The surface this binder covers is a stretch of loops beside a helix, where exposed leucines, prolines and a phenylalanine lie among charged side chains, many of them acidic. It belongs to Immunity protein 26 from Thermomonosporaceae, possibly as a single domain, and the binder is a helical miniprotein of 93 residues. Nothing here is measured: all structures and effects on binding come from a model.

Target: MPNMEILKPSRRKLREGDVFAFRVPRAGEHFMFGRVIRVDMPMGDSPMPGDNLVYLYGHRSKEKVPELGALTVDDLLVPPKFINRQPWLKGFFENVVHAPLEDSDVLARHCFRKPLKEVYVNDRGDVLAERIEPCGFFALDSYLTLDDAISEALGVAPASD

Starting binder: MSKLEALKIVLKKAKNKEFLRKLAKNDPEMKKFVEKYINGRGDGLYQIYLVLLEVVGFTGEDGKKAKKIIYKAQQEGKPPLEAIKKVIEVIKK

Here is the predicted structure of the unmutated complex.
Amino acid sequence: MPNMEILKPSRRKLREGDVFAFRVPRAGEHFMFGRVIRVDMPMGDSPMPGDNLVYLYGHRSKEKVPELGALTVDDLLVPPKFINRQPWLKGFFENVVHAPLEDSDVLARHCFRKPLKEVYVNDRGDVLAERIEPCGFFALDSYLTLDDAISEALGVAPASD
Amino acid sequence: MSKLEALKIVLKKAKNKEFLRKLAKNDPEMKKFVEKYINGRGDGLYQIYLVLLEVVGFTGEDGKKAKKIIYKAQQEGKPPLEAIKKVIEVIKK
């Protein structure tokens, strides 16, 4: 079982600008939030065609409704991540509000390290000359590896199998 | 080396737990994926297949086909091994 709580499963299509809630009960009684930055990405922009790019924020709220002004690119819980729809289908992520993305909602530059290499790429198919922070991992997470990453960032032991 | 032989190497290396543990030592970010697979969940195996395809040089148009098949299987919640068997089937033609 993941450390994330099951909220409300959904099959709705994701949209850029969707804000979703998640909660790790072992880390406290608060909700945390993320945002969908890109959906259904083409081959080369992401590790897999059809990936979605998301941010996960450090902002916490007692309510399942975020303070939108607190969802800033300076307050990422983890570097940006590529994820399929499984977290929403299983109910670990629940979309709670939608707002169109503005320039300030998106990092000016993205950086991801390729597995097993000292090669850095952005989310547009370009190889970068150097590492840029925040630097993510150029890999497709599952809801289980994502749960591990969230748990580690929150200081909670990874879920057992 | 033929395309089919390269895919068979991917399958063989993905079953080799010692190899996977070394891979995790070489890249700490891969550790999460390897541990999910070795500890009884096949969930990390999708990313392991993607990495191994690149290691054996299975790239270009065939690599794109393989990634699409793997992604579709993951979205459908199918077993990861079923996805790579489908890749082999498509490449055999």
């Amino acid at each position: 079982m993941p450390n994330m709580e099951i909220l409300k499963p959904s099959r709705r299509k994701l949209r850029e600008g969707d804000v979703f809630a998640f909660r790790v009960p072992r880390a406290g009684e608060h909700f945390m939030f993320g945002r969908v930055i890109r959906v259904d990405m083409p081959m080369g922009d992401s590790p897999m065609p059809g990936d979605n790019l998301v941010y996960l924020y450090g902002h916490r709220s007692k309510e399942k409704v975020p303070e939108l002004g607190a969802l800033t690119v300076d307050d990422l819980l983890v570097p940006p991540k590529f994820i399929n729809r499984q977290p929403w289908l299983k109910g670990f992520f629940e979309n709670v509000v939608h707002a169109p993305l503005e320039d300030s909602d998106v990092l000016a530059r993205h950086c991801f390290r390729k597995p097993l290499k000292e090669v850095y790429v952005n989310d547009r198919g370009d190889v970068l000359a150097e590492r840029i922070e925040p630097c993510g991992f150029f890999a497709l997470d599952s809801y289980l590896t994502l749960d591990d990453a969230i748990s580690e960032a929150l200081g909670v032991a990874p879920a057992s199998d | 080396m033929s395309k089919l032989e390269a895919l068979k190497i991917v399958l063989k290396k993905a079953k080799n737990k010692e190899f996977l543990r070394k891979l995790a030592k070489n890249d700490p970010e891969m550790k999460k994926f390897v541990e999910k697979y070795i500890n009884g969940r096949g969930d990390g195996l999708y990313q392991i297949y993607l990495v191994l395809l690149e290691v054996v040089g299975f790239t270009g148009e065939d690599g794109k086909k393989a990634k699409k098949i793997i992604y579709k299987a993951q979205q459908e919640g199918k077993p990861p091994l079923e996805a790579i068997k489908k890749v082999i089937e498509v490449i055999k033609k």

Every mutation is made in the binder, and each design is built on and compared with the current lead, initially the starting sequence.

Q: What does Asp27Ser do? This loop aspartate forms a salt bridge with target Arg113, hydrogen-bonds to the Leu116 backbone and rests against Leu116 and Phe137.

A: Computed binding drops sharply, and the model cannot place the binder reliably. Serine is shorter and uncharged, so the lost pairing with Arg113 is a likely cause.

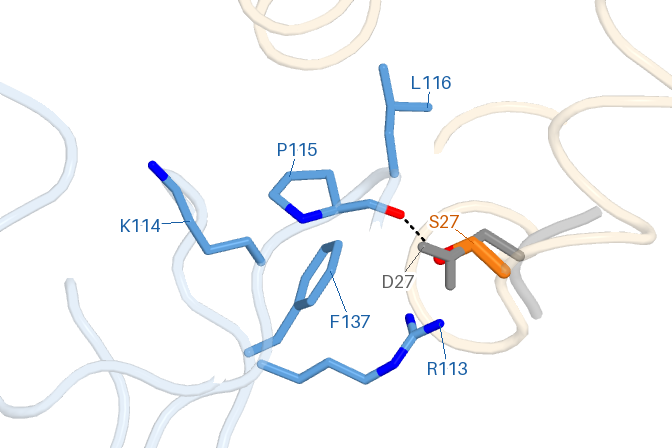
Asp27Ser near target Arg113, Leu116 and Phe137, with the old side chain gray, the new one orange and target residues blue. Each close-up shows one of several predicted models, with close polar atoms joined by dashes; the discussion ignores those that don't recur across predictions.

Q: What about Gly44Ala, at a helix 4 position with no stable target contact?

A: It ranks higher and becomes the current lead. Alanine makes no lasting contact either, but binder Arg41 and Asp43 now lie against target Leu144 and Ser142, respectively. Alanine favors helices more than glycine does, so it may steady this segment.

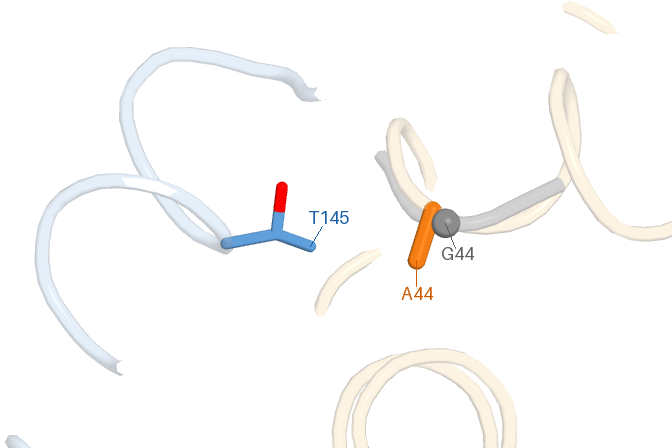
Gly44Ala with target Thr145.

Q: Tyr71, in helix 5, leans on target Met48, Pro49 and Leu140. How does Tyr71Phe compare?

A: Predicted binding is about the same, and tyrosine stays. Phenylalanine loses Met48 but keeps Pro49 and Leu140, suggesting that the hydroxyl adds little.

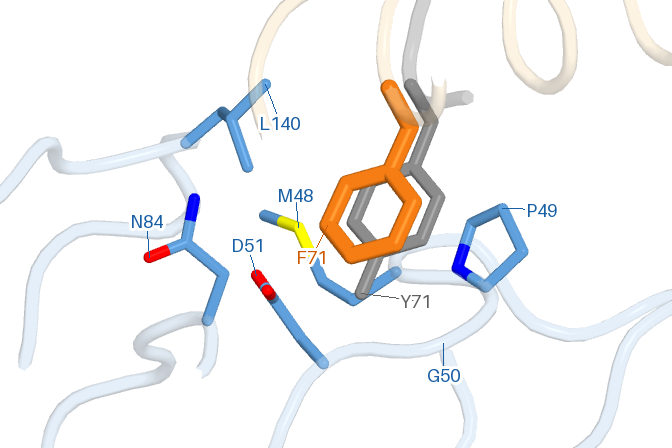
Tyr71Phe with target Met48, Pro49 and Leu140.

Q: Gln74 hydrogen-bonds to target Asn84 and touches Leu140. What happens with Gln74Asn?

A: It outperforms the current lead in silico and is carried forward. Asn74 keeps those contacts, bonds to target Asp51 as well, and engages Asn84 through its own backbone. The shorter amide seems to fit this polar spot better.

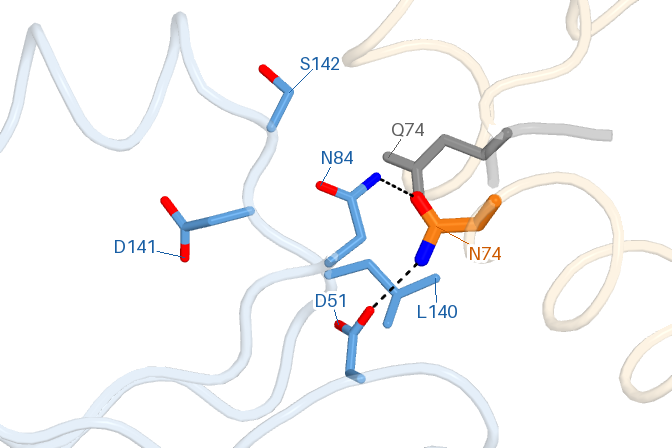
Gln74Asn with target Asp51, Asn84 and Leu140.

Q: Loop residue Arg41 lies against target Leu144 and pairs with Asp161. What is the effect of Arg41Lys?

A: The ranking hardly moves, so arginine remains. Lysine only grazes Leu144 and makes no salt bridge, which suggests that the bridge contributes little in this lead.

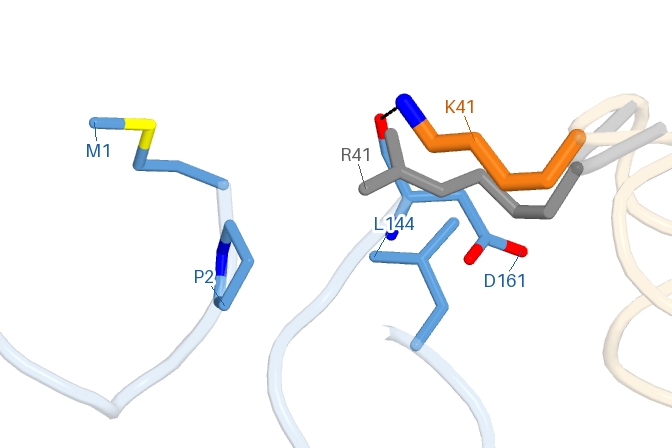
Arg41Lys with target Leu144 and Asp161.

Q: Glu29, in helix 3, rests on target Phe137. How does Glu29Arg fare?

A: It is predicted to weaken binding greatly, and no trustworthy complex emerges. The mutation brings positive charge near target Arg113, so repulsion is plausible.

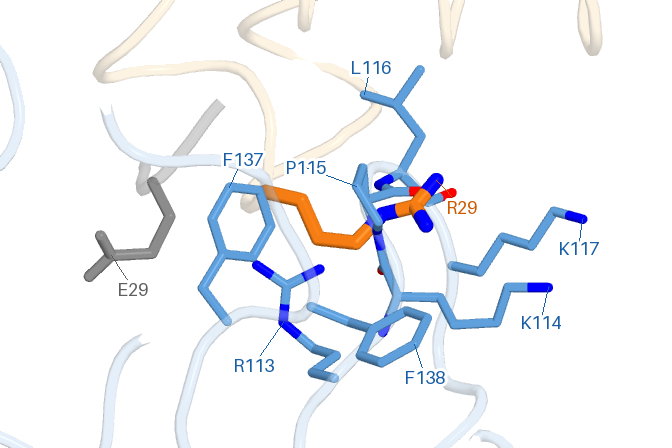
Glu29Arg laid onto the earlier design's pose, with target Arg113, Lys117 and Phe137.

Q: What does Asp27Tyr do where aspartate holds target Arg113 and Leu116?

A: It ranks far lower. Tyrosine still touches Leu116, but the salt bridge and backbone hydrogen bond vanish, and binder Leu23 and Met30 come off Leu116. Binder Glu29 picks up Arg113, evidently without compensating. As with serine, the missing carboxylate looks important.

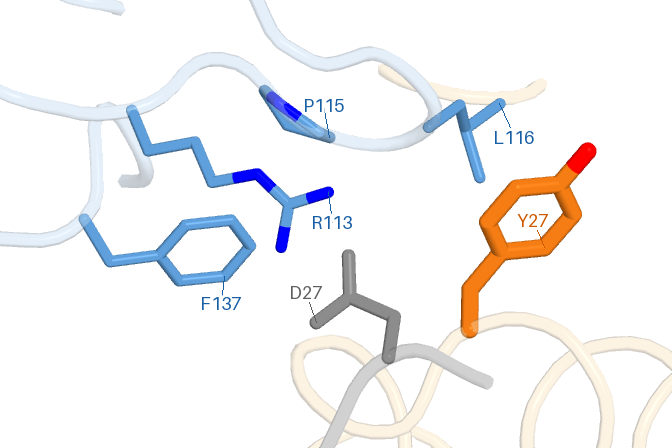
Asp27Tyr with target Arg113, Leu116 and Phe137.

Q: Gln47, in helix 4, contacts target Ala139 and hydrogen-bonds to the Leu140 backbone. What comes of Gln47Ile?

A: Computed binding goes down steeply. Isoleucine finds no steady partner, the binder shifts, and its Leu50 leaves target Leu140. An exposed loop backbone needs a polar partner, which a hydrocarbon side chain cannot supply, and this probably explains the loss.

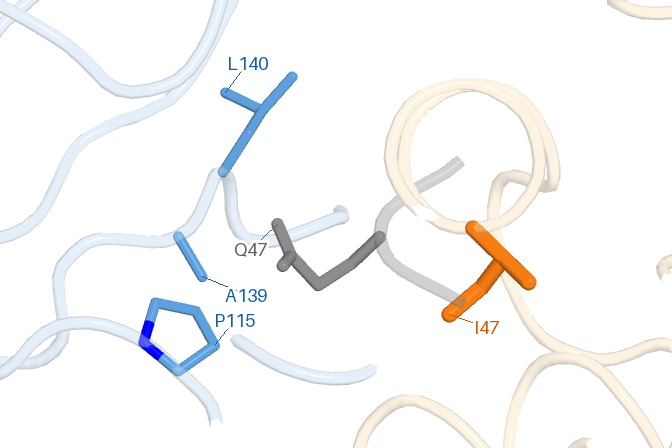
Gln47Ile with target Pro115, Ala139 and Leu140.

Q: And Asn74Leu, replacing the amide that bonds to target Asp51 and Asn84 and touches Leu140?

A: It underperforms in silico. Leucine retains only the Leu140 contact. The two side chains are similar in size, so hydrogen bonding appears to be what makes asparagine useful.

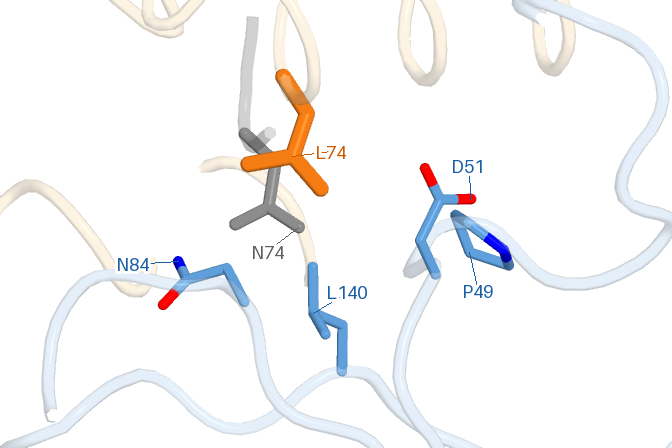
Asn74Leu with target Asp51, Asn84 and Leu140.

Q: How does Asp27Thr/Phe33Tyr/Tyr46Ser behave? Asp27 holds target Arg113 and Leu116, Phe33 covers Phe137, Ala139, Asp141 and Thr145, and Tyr46 just brushes Leu140.

A: Predicted binding falls a long way, with no dependable placement of the binder. Losing Asp27 could be enough, given the earlier results, but the three mutations cannot be separated.

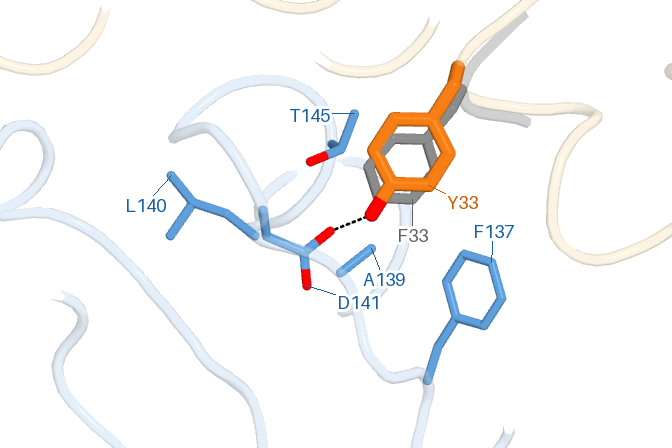
Phe33Tyr with target Phe137, Ala139, Asp141 and Thr145.

Q: Asn39, in helix 3, has no persistent target contact. What does Asn39His bring?

A: It ranks lower. Histidine makes only a glancing contact with target Asp161, which does not account for the decline.

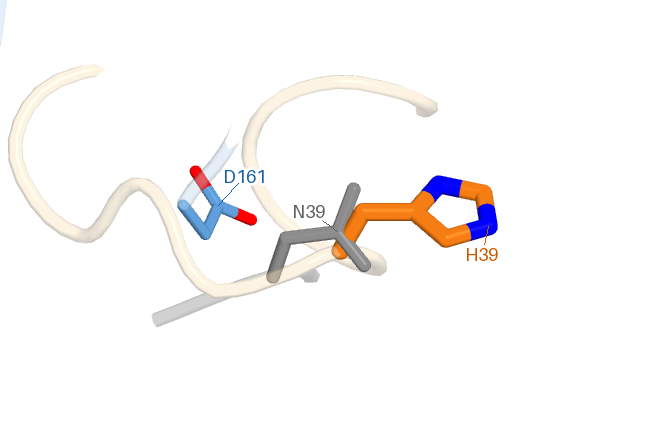
Asn39His with target Asp161.

Q: What about Asn39Leu at that same position?

A: Computed binding goes down markedly. Leucine makes no regular target contact, yet binder Asp27 lets go of target Leu116 and binder Phe33 leaves Thr145. Asparagine often suits helix ends, so both replacements may disturb the binder's own shape.

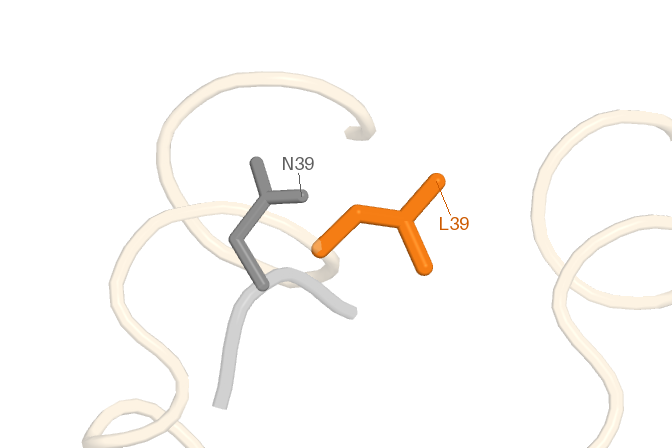
Asn39Leu, with the old binder laid onto the new pose and no target residue close enough to draw.

Q: What happens when Glu29Asp shortens the acid beside target Phe137?

A: Predicted binding holds level, and glutamate is kept. Aspartate still touches Phe137 and adds a salt bridge to Arg113, while binder Phe33 loses target Ala139. Beside the arginine result, this suggests that charge matters more than length here.

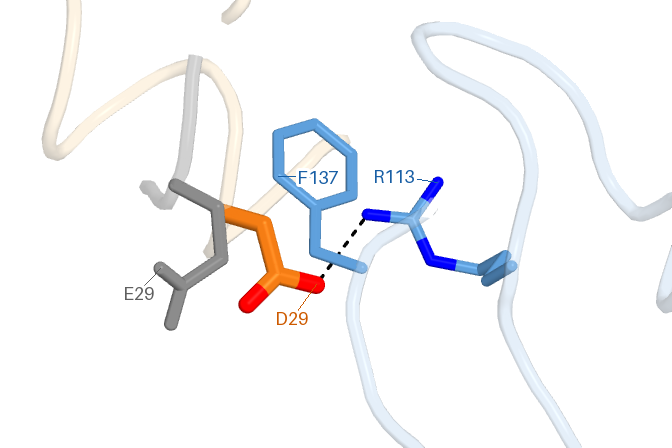
Glu29Asp with target Arg113 and Phe137.

Q: Arg41Met removes the charge from the residue touching target Leu144 and paired with Asp161. What follows?

A: It ties in silico, leaving the current lead in place. Methionine lies against both residues without a salt bridge, so a long neutral chain seems adequate in this setting.

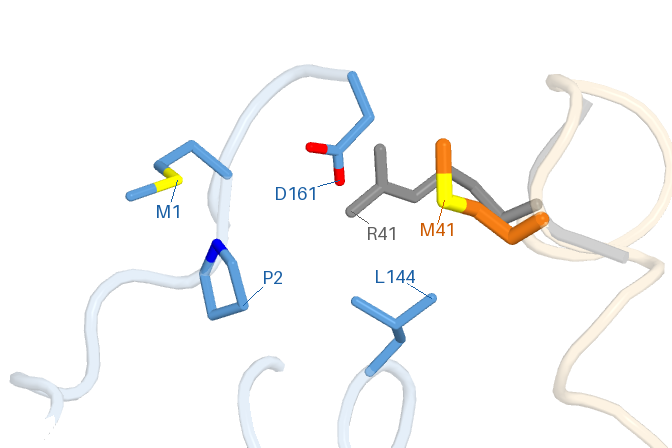
Arg41Met with target Leu144 and Asp161.

Q: How does Phe33His/Lys36Arg/Gln75Asn compare? Phe33 covers the target patch around Phe137, Lys36 pairs with Asp148 and Asp161 while also reaching Thr145 and Ala159, and Gln75 touches Gly50.

A: The combination is predicted to strengthen binding and becomes the current lead. His33 keeps only Phe137, while Arg36 rests on Asp148 and forms a salt bridge with Glu152. Asn75 bonds to the Pro49 backbone, touches Gly50 and Asn84, and uses its own backbone to bond with Gln86. The new polar contacts may outweigh the lost packing, though no single mutation can take the credit.

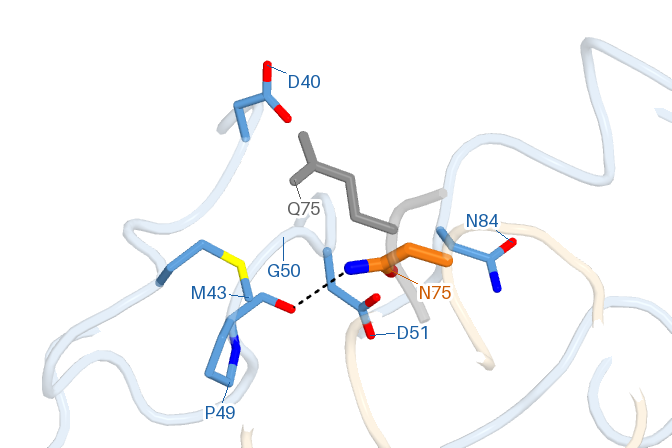
Gln75Asn with target Pro49, Gly50 and Asn84.

Q: What does Tyr71Asn do where the ring meets target Met48, Pro49 and Leu140?

A: It ranks much lower. Asparagine keeps Met48 and Pro49 and bonds to the Pro49 backbone, but it loses Leu140 and the binder moves. Since phenylalanine is tolerated, the ring's bulk probably matters.

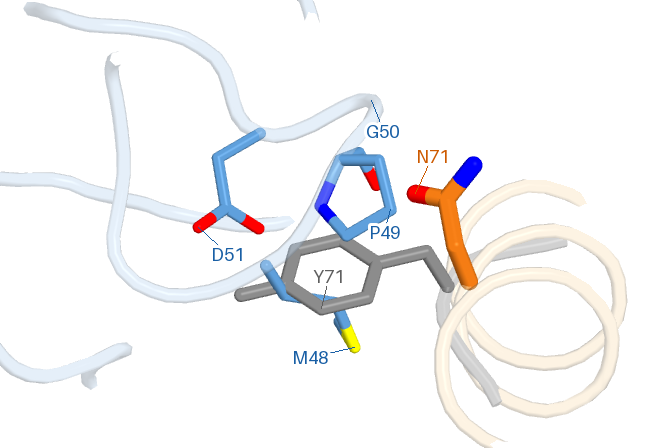
Tyr71Asn near target Met48 and Pro49, with the old binder laid onto the new pose.

Q: What about Glu29Phe/Met30Leu/Arg41Lys? Glu29 touches target Phe137, and Met30 sits on Pro115, Leu116 and Phe137. In this lead, Arg41 pairs with Asp147, Asp148 and Asp161 and also contacts Leu144, Ala159 and Ser160.

A: It underperforms badly in silico. Phe29 touches Phe137 and Ala139, Leu30 keeps only Leu116, and Lys41 reaches Ser160 and Asp161 without salt bridges. Lysine made no difference earlier, but arginine now has more to lose, so any of the three could be responsible.

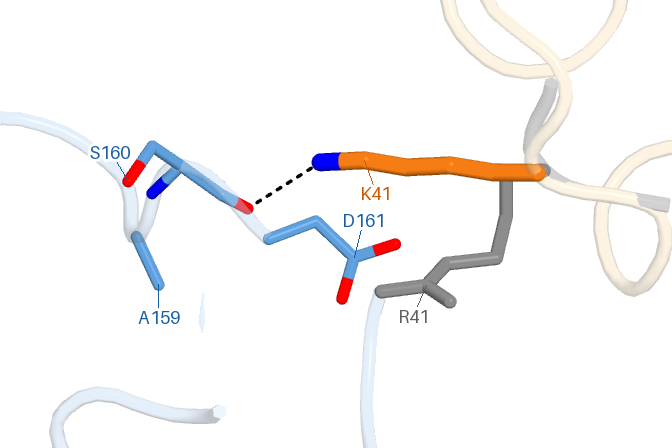
Arg41Lys near target Ala159, Ser160 and Asp161, with the old binder laid onto the new pose.

Q: What is the result of Arg41Glu, where arginine meets target Leu144, Asp147, Asp148 and Asp161?

A: Computed binding goes down heavily. Glutamate keeps only Leu144, the binder slips, and its Asp43 loses the hydrogen bond to target Ser142. Because lysine and methionine were tolerated in an earlier lead, repulsion from the aspartates may matter alongside the lost bridges.

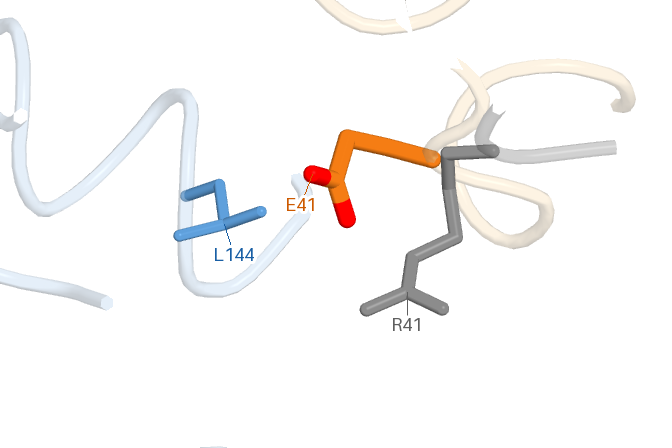
Arg41Glu near target Leu144, with the old binder laid onto the new pose.

The best design overall is Phe33His/Lys36Arg/Gly44Ala/Gln74Asn/Gln75Asn. It ranks far above the start, and its interface is modelled with confidence.

Final binder: MSKLEALKIVLKKAKNKEFLRKLAKNDPEMKKHVERYINGRGDALYQIYLVLLEVVGFTGEDGKKAKKIIYKANNEGKPPLEAIKKVIEVIKK

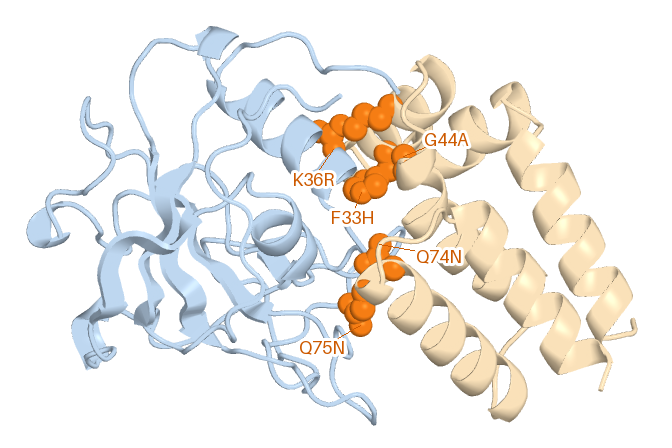
The final complex, with the target pale blue, the binder pale orange and side chains that differ from the start as orange spheres.

So what does this target want? The predictions favor a binder that matches its local charges and offers hydrogen bonds to its loops. Near target Arg113, that means aspartate at binder position 27 and an acid at 29. Facing target Asp147, Asp148, Glu152 and Asp161, the best design carries arginines at 36 and 41, although 41 also accepts lysine or methionine in an earlier lead.

Among the binder's polar residues, the predictions favor Gln47 for the target's Leu140 backbone and Asn74 beside target Asn84. Position 71 needs an aromatic ring against target Pro49 and Leu140, while binder Leu23, Met30 and Val51 cover target Leu116. Binder Ala44 and Asn39 appear to help indirectly, and His33, Arg36 and Asn75 are supported only as a group.

The changes to avoid, by these predictions, are replacing Asp27 or Asn39, reversing the charge at 29 or 41, putting hydrophobic side chains at 47 or 74, and trading the ring at 71 for a small polar residue.